The most distinctive feature of this site is a tryptophan exposed on a helix of the target, with a second tryptophan on a nearby loop. Around them lie a basic loop, a few acidic residues and some greasy helix surface. The target is a bacterial shikimate kinase, an enzyme of the pathway that makes aromatic amino acids, and the binder is a nanobody, a single antibody domain. Every structure and every outcome described here is computed; nothing has been measured at the bench.

The target sequence is: MTRIVIYGNSGSGKTTLAHSYAAKLKLKYLDLDTITWDAPGVRKKTSESIAALDSFIANHDHWVIEGCYGSIILEAAKSAQELIFLNPGIQTCLENCKARPWEPHKYDSKESQDKNLEMLLNWVTQYETREDEFSLKTHRAIFDSFTGKKVELKTRLEMQNKAGSM

The starting nanobody is: EVQLVESGGGLVQAGGSLRLSCAASGSIANYDVVGWYRQAPGKQRVVVASIARDGSTYYSNSVKGRFTISRDNAKNTVYLQMNSLKPEDTAVYYCWLRPRAEVFYWGQGTQVTVSS

Predicted starting complex, target first:
Amino acid sequence: MTRIVIYGNSGSGKTTLAHSYAAKLKLKYLDLDTITWDAPGVRKKTSESIAALDSFIANHDHWVIEGCYGSIILEAAKSAQELIFLNPGIQTCLENCKARPWEPHKYDSKESQDKNLEMLLNWVTQYETREDEFSLKTHRAIFDSFTGKKVELKTRLEMQNKAGSM
Amino acid sequence: EVQLVESGGGLVQAGGSLRLSCAASGSIANYDVVGWYRQAPGKQRVVVASIARDGSTYYSNSVKGRFTISRDNAKNTVYLQMNSLKPEDTAVYYCWLRPRAEVFYWGQGTQVTVSS
């Protein structure tokens, strides 16, 4: 079985690496955003998200799961063979967020996206000082407590090498 | 769409206090993070404080120990208690929430002016 959890800050490259794994190894892909929200601004109860996660895991033997939600990542890790923590540093996360193209499915205008970008960049910079489930502190604790195969990727080069070696 | 309405701003002497309120049209208990940011004239927006669903709080270094964020889920209201105000706290203060992982909404803002 190949069962991989990939996690980290916004802009850390989670989705890119997860898609590479899913395509190359023919894994079922799950973005945790899809099981965390009932509607825009309406977060599911954690128990409902966990039930959806458990259903996904029960229905698929080979998967890659990616996200930033510490409570859900911790649960997914119980079934994972490998845990990959993307921690390339705040500056890299900021650069990746700034490099995003126009996203008309999320925003009414480029001006709205640009205003949201300022808030997103502030959010990204809080990673190392926050103490909630989105923080470095929580993501570090998950990594430290995991007893299986794990790796922390700290540079773009390490991420590129990891994607190339699968 | 959630509507956010800020109130409680005004003019205050340095060393004084104000309490900002943010009324939300939806249930704030369902948002993973809600908070306040401010924008001084000619400056970029800066997040001031936030509170997560689990009650954990974040404060910028410039306001730690002086400002306290809280929420009342039953009233769908977020509060910012601002003590020991300084002229550099002068800004428009905006309530914000994160309705989706990387998308933010905010209100129209309330002016806070701290005179020396």
């Amino acid at each position: 079985m190949t069962r991989i959890v990939i996690y980290g800050n916004s802009g850390s490259g989670k989705t890119t690496l997860a898609h590479s794994y899913a395509a190359k190894l023919k894994l079922k892909y799950l973005d945790l955003d899809t099981i965390t929200w009932d509607a825009p601004g309406v977060r599911k109860k954690t128990s409902e998200s966990i039930a959806a996660l458990d259903s996904f895991i029960a229905n698929h033997d080979h998967w890659v799961i990616e996200g930033c939600y510490g409570s859900i990542i911790l649960e997914a890790a119980k079934s994972a063979q490998e845990l990959i923590f993307l921690n390339p540093g705040i500056q890299t996360c900021l650069e990746n967020c700034k490099a995003r193209p126009w996203e008309p499915h999320k925003y009414d205008s480029k001006e709205s996206q640009d205003k949201n970008l300022e808030m997103l960049l502030n959010w990204v910079t809080q990673y190392e000082t926050r103490e909630d489930e989105f923080s470095l502190k929580t993501h570090r604790a998950i990594f430290d407590s995991f007893t299986g195969k794990k790796v922390e990727l700290k540079t773009r080069l390490e991420m590129q090498n990891k994607a190339g070696s699968m | 769409e959630v509507q956010l309405v800020e109130s409680g701003g005004g003019l205050v002497q340095a060393g004084g206090s104000l309490r900002l309120s943010c009324a939300a049209s939806g249930s704030i208990a369902n948002y993973d993070v809600v908070g306040w940011y401010r924008q001084a004239p000619g400056k970029q927006r800066v997040v001031v404080a936030s509170i997560a669903r689990d009650g954990s709080t974040y404060y910028s270094n410039s306001v730690k120990g002086r400002f306290t964020i809280s929420r009342d889920n039953a009233k769908n209201t977020v509060y910012l208690q601002m003590n020991s105000l300084k002229p550099e706290d002068t800004a428009v203060y905006y309530c914000w929430l994160r309705p989706r992982a990387e998308v933010f909404y905010w209100g129209q803002g309330t002016q806070v002016t701290v005179s020396s």

Residues are numbered sequentially along each chain as shown, so the nanobody numbers do not follow an antibody scheme.

The helix tryptophan is the target's W123, and its loop partner is W37. In the starting model, the binder's V33, R98 and F104 all pack against W123. F104 also lies on M119 and L120, while its backbone hydrogen-bonds to N116. Close by, the binder's E102 forms a salt bridge with the target's R100 and a hydrogen bond to S10. At the other end of the site, the binder's D32 and R53 meet the basic loop R43, K44 and K45. Each variant below is compared with the best design so far, which at first is this starting nanobody.

### V33M in CDR1

V33 is a small nonpolar residue in CDR1 that packs on the target's W123. The change replaces it with methionine, which is longer and more flexible but still nonpolar.

Shown here is this binder carrying V33M, which is predicted to match the best design so far in binding the target. The starting nanobody therefore stays in place. In the model, M33 keeps W123 and also reaches D132 and F134, while D32 loses its packing on W37. These gains and losses may roughly cancel.

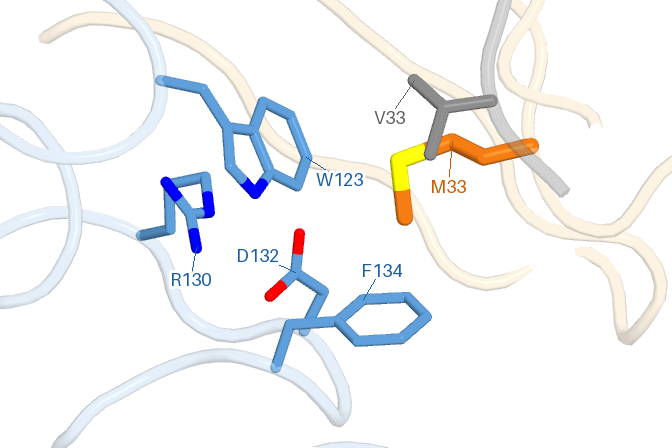
Close-up of V33M, with the old side chain in gray, the new one in orange, and the target's W123, R130, D132 and F134 in blue. Dashes in these pictures mark polar contacts in a single prediction; the text goes by what most predictions agree on, which may be fewer bonds.

### S50T, E102G and F104Y

This variant carries three changes. S50, in CDR2, only grazes the target's R130. E102, in CDR3, bonds to S10, packs on S10 and L120, and pairs with the target's R100; its backbone also hydrogen-bonds to N116. F104 packs on M119, L120 and W123, and its backbone bonds to N116 as well.

Introducing S50T, E102G and F104Y together is predicted to decrease the binder's affinity for the target, so the starting nanobody is kept. The model does not place this variant reliably, and its new contacts cannot be read. One likely contributor is E102G, since glycine has no side chain with which to pair with the target's R100. The three effects cannot be separated, however.

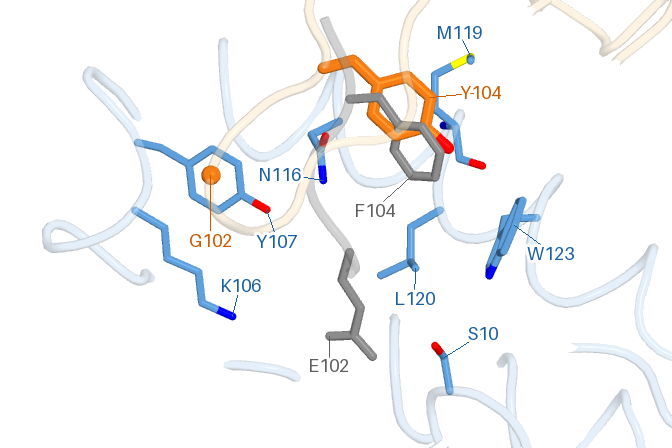
Close-up of E102G and F104Y, with the variant laid onto the earlier design's pose, near the target's S10, N116, M119, L120 and W123.

### V33I and S56T

V33 is changed again, this time to isoleucine, a slightly larger nonpolar residue. Alongside it, S56 in CDR2, which only brushes the target's D132, becomes threonine.

With V33I and S56T in place, binding to the target is predicted to be stronger than for the best design so far, and both changes are carried forward. I33 now packs on F134 as well as W123, and T56 rests on E131 and D132. Elsewhere, R53 gains a hydrogen bond to T46. Each new side chain is slightly bulkier than the old one, and that extra contact surface probably helps, though the pair was not split.

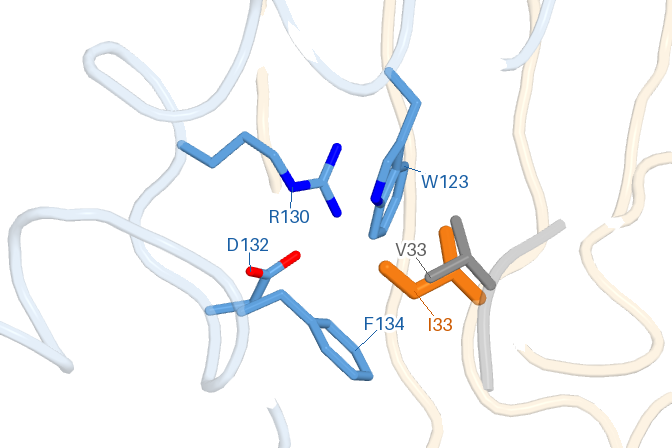
Close-up of V33I, with the target's W123, R130, D132 and F134.

### Y58R and F104H

Y58, in CDR2, packs on the target's T129 and R130. F104 holds its place over M119, L120 and W123. The changes put arginine at 58 and histidine at 104.

Shown here is this binder carrying Y58R and F104H, which is predicted to fall far short of the best design so far in binding the target. Neither change is kept. The variant has no dependable modelled position, so its contacts are unknown. Arginine at 58 would bring a positive charge toward the target's R130, and histidine is more polar than phenylalanine; either could contribute.

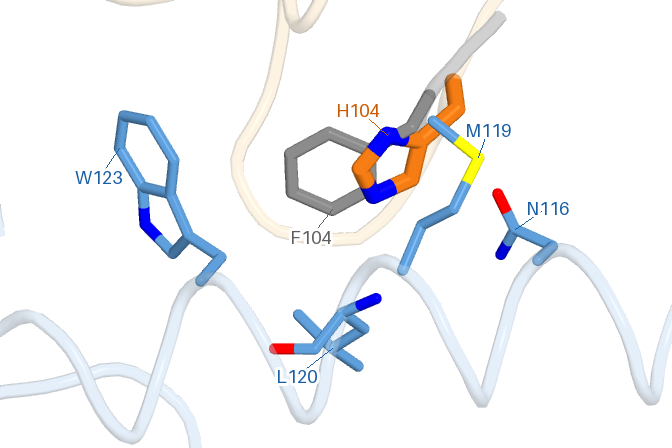
Close-up of F104H, with the target's N116, M119, L120 and W123.

### V103L in CDR3

V103 sits in CDR3 and packs on the target's Y107. Leucine is a little larger and equally nonpolar.

Introducing V103L is predicted to leave the binder's affinity for the target unchanged, so valine stays. L103 packs on Y107 just as V103 did, which fits the flat result: one nonpolar side chain has replaced another at the same contact.

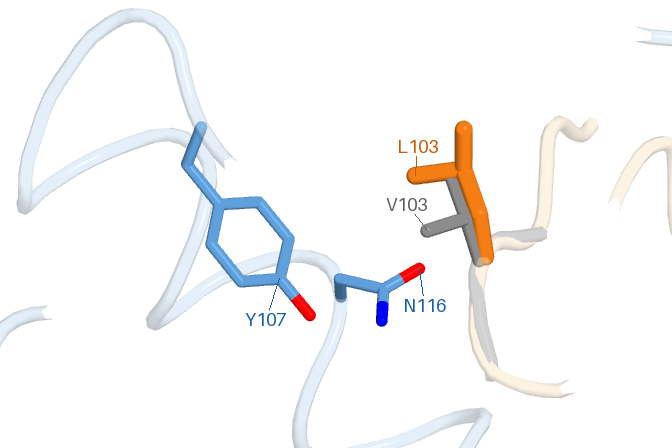
Close-up of V103L, with the target's Y107 and N116.

### R98V, P99K and R100M

Three neighbors in CDR3 change at once. The binder's R98 packs on W123 and F134, P99 shares a backbone-to-backbone hydrogen bond with G41, and the binder's R100 packs on W37.

With R98V, P99K and R100M in place, binding to the target is predicted to be stronger than for the best design so far, and all three are carried forward. V98 makes no steady contact, K99 packs on W37, and M100 covers W37 and K106. Y58 gains contacts with T129 and E131, and I33 gains D132, but N30, Y31 and R53 lose contacts with R43, G41 and T46. A plausible benefit is that the loop carries one less positive charge near a target surface rich in lysine and arginine. The separate contributions remain unknown.

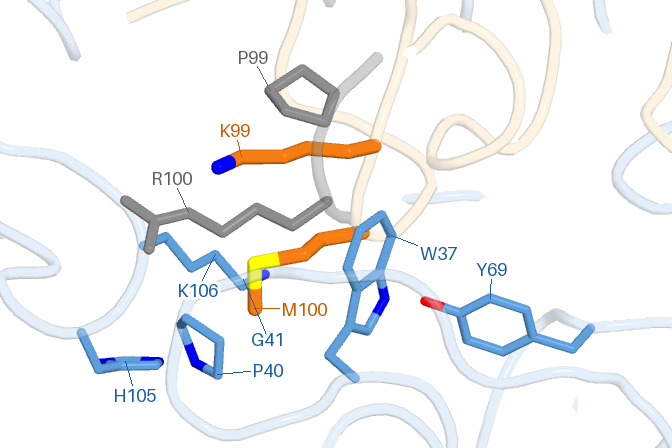
Close-up of R100M and P99K, with the target's W37, P40, G41 and K106 among the residues drawn.

### A29S and V103L

V103L returns on this new background, joined by A29S in CDR1. A29 has no steady contact with the target, while V103 now packs on K106 and Y107.

Shown here is this binder carrying A29S and V103L, which is predicted to outperform the best design so far in binding the target. Both changes are kept. S29 still touches nothing steadily, and L103 packs on Y107 alone. N30 regains its backbone bond with R43, Y31 returns to G41, and D32 packs on R43, while I33 and Y58 give up some contacts. This reshuffling does not show which change matters, and V103L made no difference by itself on the earlier background.

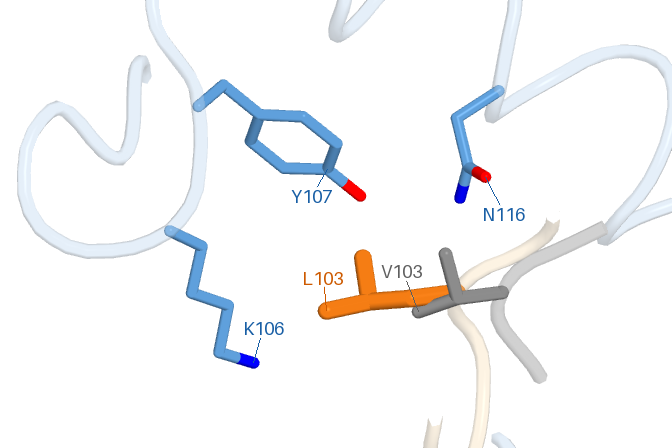
Close-up of V103L, with the target's K106, Y107 and N116.

### I33Y in CDR1

I33 packs on W123 and F134. Here it alone changes, to tyrosine, which is larger, aromatic and carries a hydroxyl group.

Introducing I33Y is predicted to decrease the binder's affinity for the target by a large margin, so isoleucine stays. Yet Y33 touches W123, D132 and F134, and R45 gains packing on E118. The contact list does not explain the drop. Tyrosine's greater bulk or its polar hydroxyl may suit this spot poorly.

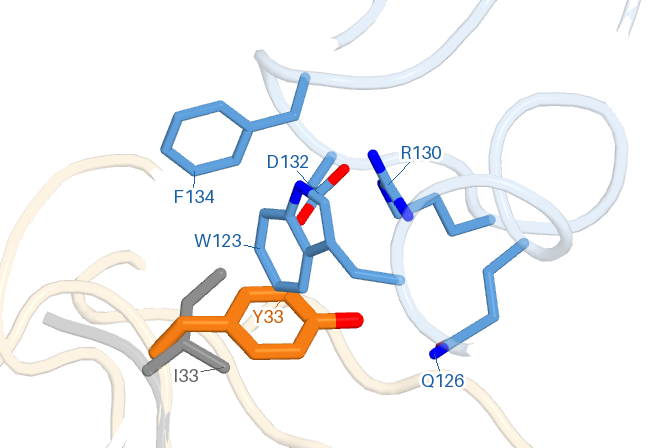
Close-up of I33Y, with the target's W123, Q126, R130, D132 and F134.

### I33L and F104T

I33 still packs on W123 and F134, and F104 on M119, L120 and W123. The first becomes leucine, the same size but differently branched; the second becomes threonine, which is smaller and more polar.

With I33L and F104T in place, binding to the target is predicted to be much weaker than for the best design so far, and neither is retained. The modelled placement is too uncertain to give new contacts. Losing the aromatic ring at 104 is a likely cause, since threonine offers far less nonpolar surface, but the role of I33L cannot be ruled out.

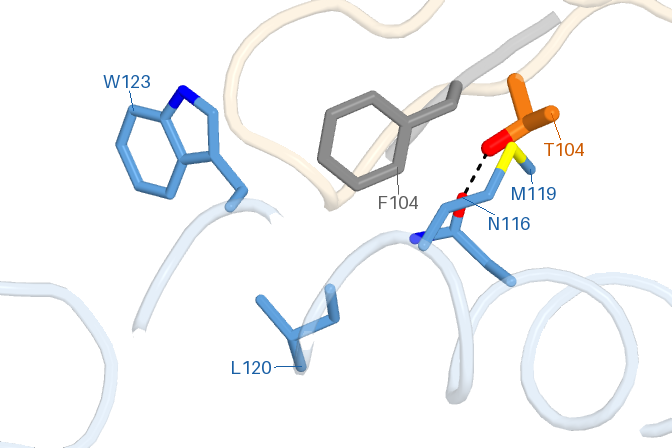
Close-up of F104T, with the target's N116, M119, L120 and W123.

### T56L and Y105L

T56 packs on the acidic pair E131 and D132, and Y105, in CDR3, packs on P40. Both become leucine.

Shown here is this binder carrying T56L and Y105L, which is predicted to underperform the best design so far by a wide margin. Both are dropped. L56 keeps only D132, and L105 has no steady contact. M100 picks up P40, but D32 and V98 lose W37, and Y58 loses Q126. A greasy leucine is probably a poor neighbor for two acidic residues, though Y105L may share the blame.

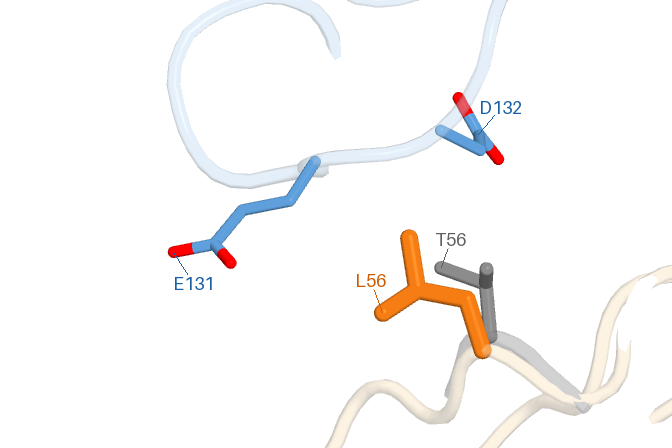
Close-up of T56L, with the target's E131 and D132.

### D32E and Y105R

D32, in CDR1, packs on W37 and R43 and forms a salt bridge with R43, despite lying near the like-charged E133. Glutamate keeps the charge on a longer side chain. Y105, which packs on P40, becomes arginine.

Introducing D32E and Y105R is predicted to decrease the binder's affinity for the target greatly, so the best design so far is unchanged. E32 keeps the salt bridge and adds F134, whereas R105 has no steady contact. V47, T56 and Y58 also lose contacts. Since the negative charge at 32 survives, its loss cannot be the reason; the contacts leave the size of the drop unexplained.

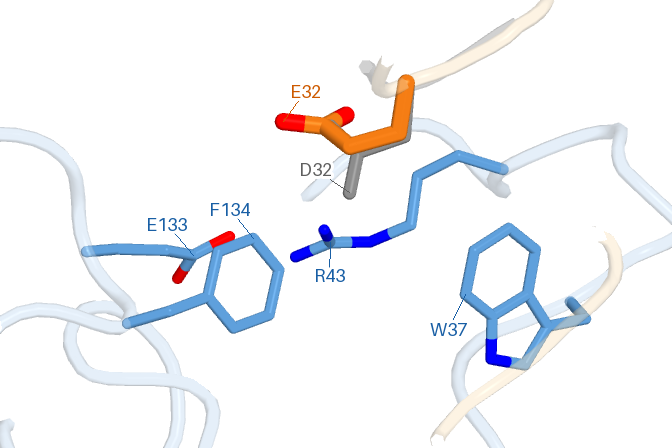
Close-up of D32E, with the target's W37, R43, E133 and F134.

### L103T in CDR3

L103 packs on Y107. This single change swaps it for threonine, which is smaller and carries a hydroxyl group.

With L103T in place, binding to the target is predicted to be stronger than for the best design so far, so threonine is carried forward. T103 packs on both Y107 and N116. A small, partly polar side chain probably suits these two partly polar neighbors better than leucine does.

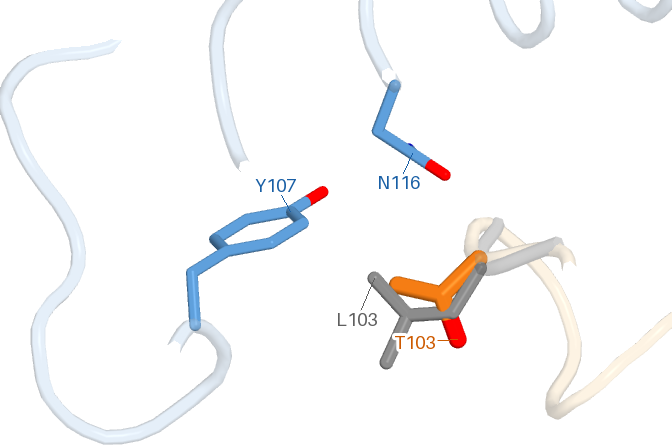
Close-up of L103T, with the target's Y107 and N116.

### V98M and K99M

V98 now packs on both tryptophans, W37 and W123. K99 packs on P40 and keeps the backbone-to-backbone hydrogen bond with G41. Both become methionine.

Shown here is this binder carrying V98M and K99M, which is predicted to outperform the best design so far in binding the target. Both changes are kept. M98 holds W37 and W123 and adds F134, while M99 keeps the contacts of K99. T103 loses N116 and Y105 loses P40. The longer, nonpolar M98 likely covers more of the aromatic surface, but the share due to K99M is not isolated.

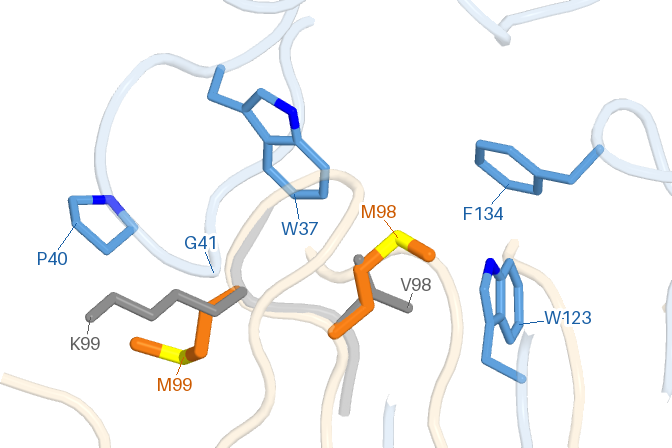
Close-up of V98M and K99M, with the target's W37, P40, G41, W123 and F134.

### R53D and T103N

R53, in CDR2, packs on R43 despite the like charge, and its side chain hydrogen-bonds to the backbone of K44 and to T46. It becomes aspartate, while T103, packed on Y107, becomes asparagine.

Introducing R53D and T103N is predicted to decrease the binder's affinity for the target severely, and neither is kept. D53 makes no steady contact, and N103 only skims Y107 and N116. Aspartate has the opposite charge to this basic loop, but its side chain is much shorter than arginine's, so lost reach is a reasonable explanation. T103N may add to the harm.

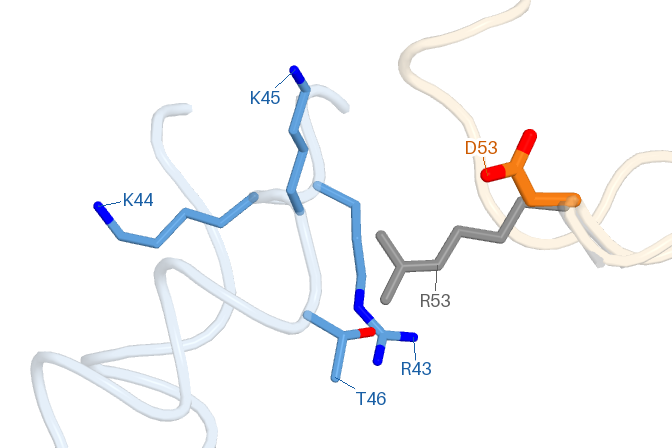
Close-up of R53D, with the target's R43, K44, K45 and T46.

### I33M, R53Q and W96M

I33 packs on W123 and F134. R53 makes the contacts with R43, K44 and T46 just described. W96, in CDR3, packs on M119 and W123. The changes are methionine at 33 and 96, and glutamine at 53.

With I33M, R53Q and W96M in place, binding to the target is predicted to be far weaker than for the best design so far, which is retained. M33 keeps only W123, Q53 keeps only its packing on R43, and M96 has no steady contact. N30 and D32 also loosen from the basic loop. The broad loss of contacts fits the result, but no one change can be singled out.

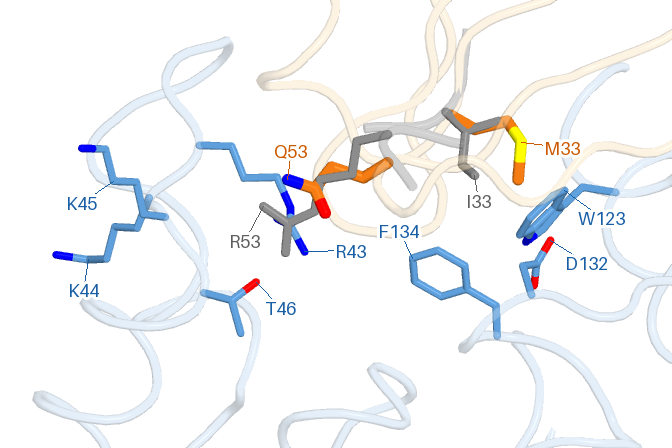
Close-up of R53Q and I33M, with the target's R43, K44, T46, W123 and F134 among the residues drawn.

### N30L and D32N

N30 packs on V42 and shares a backbone-to-backbone hydrogen bond with R43. D32 packs on W37, R43 and F134 and forms the salt bridge with R43. Leucine replaces the first, and uncharged asparagine the second.

Shown here is this binder carrying N30L and D32N, which is predicted to underperform the best design so far in binding the target. Neither goes forward. L30 has no steady contact; N32 keeps W37 and gains a hydrogen bond to the backbone of G41. Asparagine cannot form a salt bridge with R43, which probably costs more than that new bond returns, though N30L may also weaken the fit.

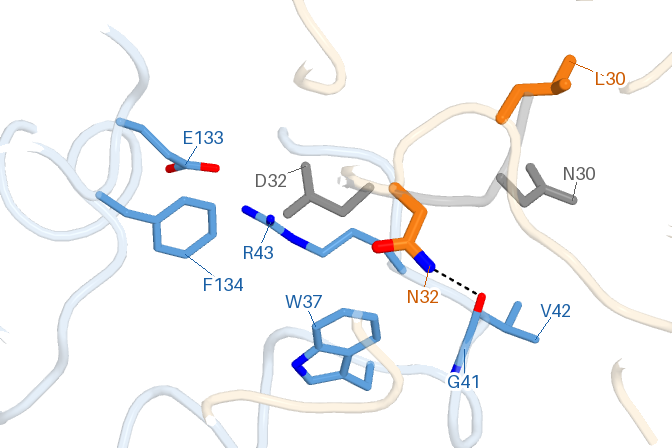
Close-up of D32N and N30L, with the target's W37, G41, V42, R43, E133 and F134.

### I33W and F104E

I33, on W123 and F134, becomes tryptophan, the bulkiest side chain. F104, on M119, L120 and W123, becomes negatively charged glutamate.

Introducing I33W and F104E is predicted to decrease the binder's affinity for the target drastically, and both are set aside. No trustworthy placement emerges, so new contacts cannot be described. A charge at 104 would face a largely nonpolar patch, a likely penalty, although I33W could also contribute.

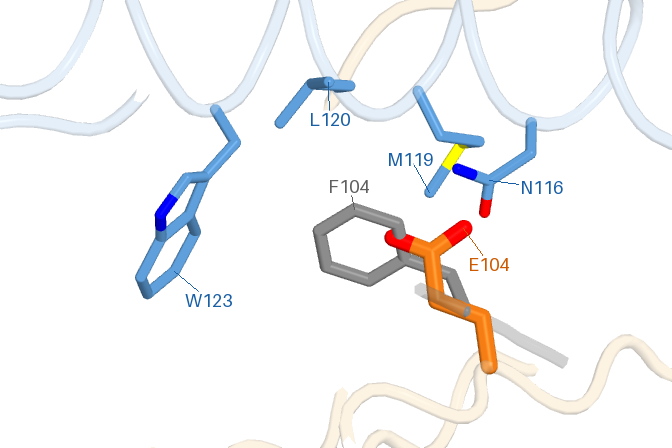
Close-up of F104E, with the variant laid onto the earlier design's pose, near the target's N116, M119, L120 and W123.

### The final design and what this target wants

The overall best is the variant that introduced V98M and K99M. Relative to the starting nanobody it carries A29S, V33I, S56T, R98M, P99M, R100M and V103T, and it is predicted to bind far better.

The final sequence is: EVQLVESGGGLVQAGGSLRLSCAASGSISNYDIVGWYRQAPGKQRVVVASIARDGTTYYSNSVKGRFTISRDNAKNTVYLQMNSLKPEDTAVYYCWLMMMAETFYWGQGTQVTVSS

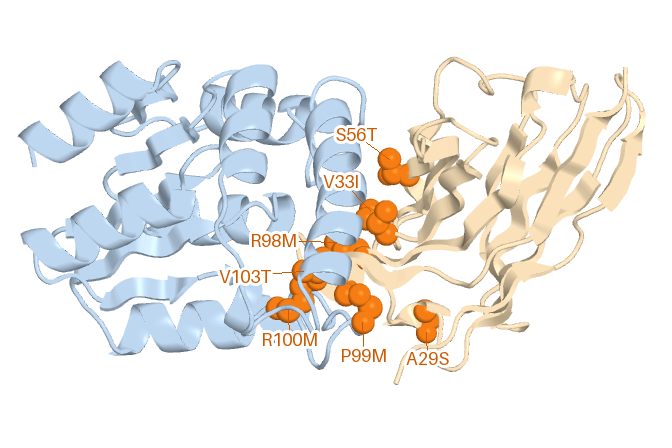
The whole final complex, with the target in pale blue, the binder in pale orange, and the side chains that differ from the start shown as orange spheres.

The predictions favor a nonpolar center against W123, W37 and F134. At position 33, a compact isoleucine is preferred; tyrosine is strongly disfavored even alone, and tryptophan appears only in a failed pair. Methionines at 98 and 100 cover the tryptophans, though each arrived with other changes. Phenylalanine at 104 looks important for M119, L120 and W123: tyrosine, histidine, threonine and glutamate all coincide with weaker predicted binding, but never as single changes.

Around that center, polarity should match the neighbors. The predictions favor aspartate at 32 to pair with R43, arginine at 53 to reach K44 and T46, and glutamate at 102 to pair with the target's R100; the evidence for each comes from combined changes. Threonine suits 103 beside Y107, the clearest single gain, and seems suitable at 56 beside E131 and D132. The advice is to avoid bulky aromatics at 33, polar or charged replacements at 104, and short side chains at 53, and to remember that keeping a contact does not guarantee keeping the predicted affinity.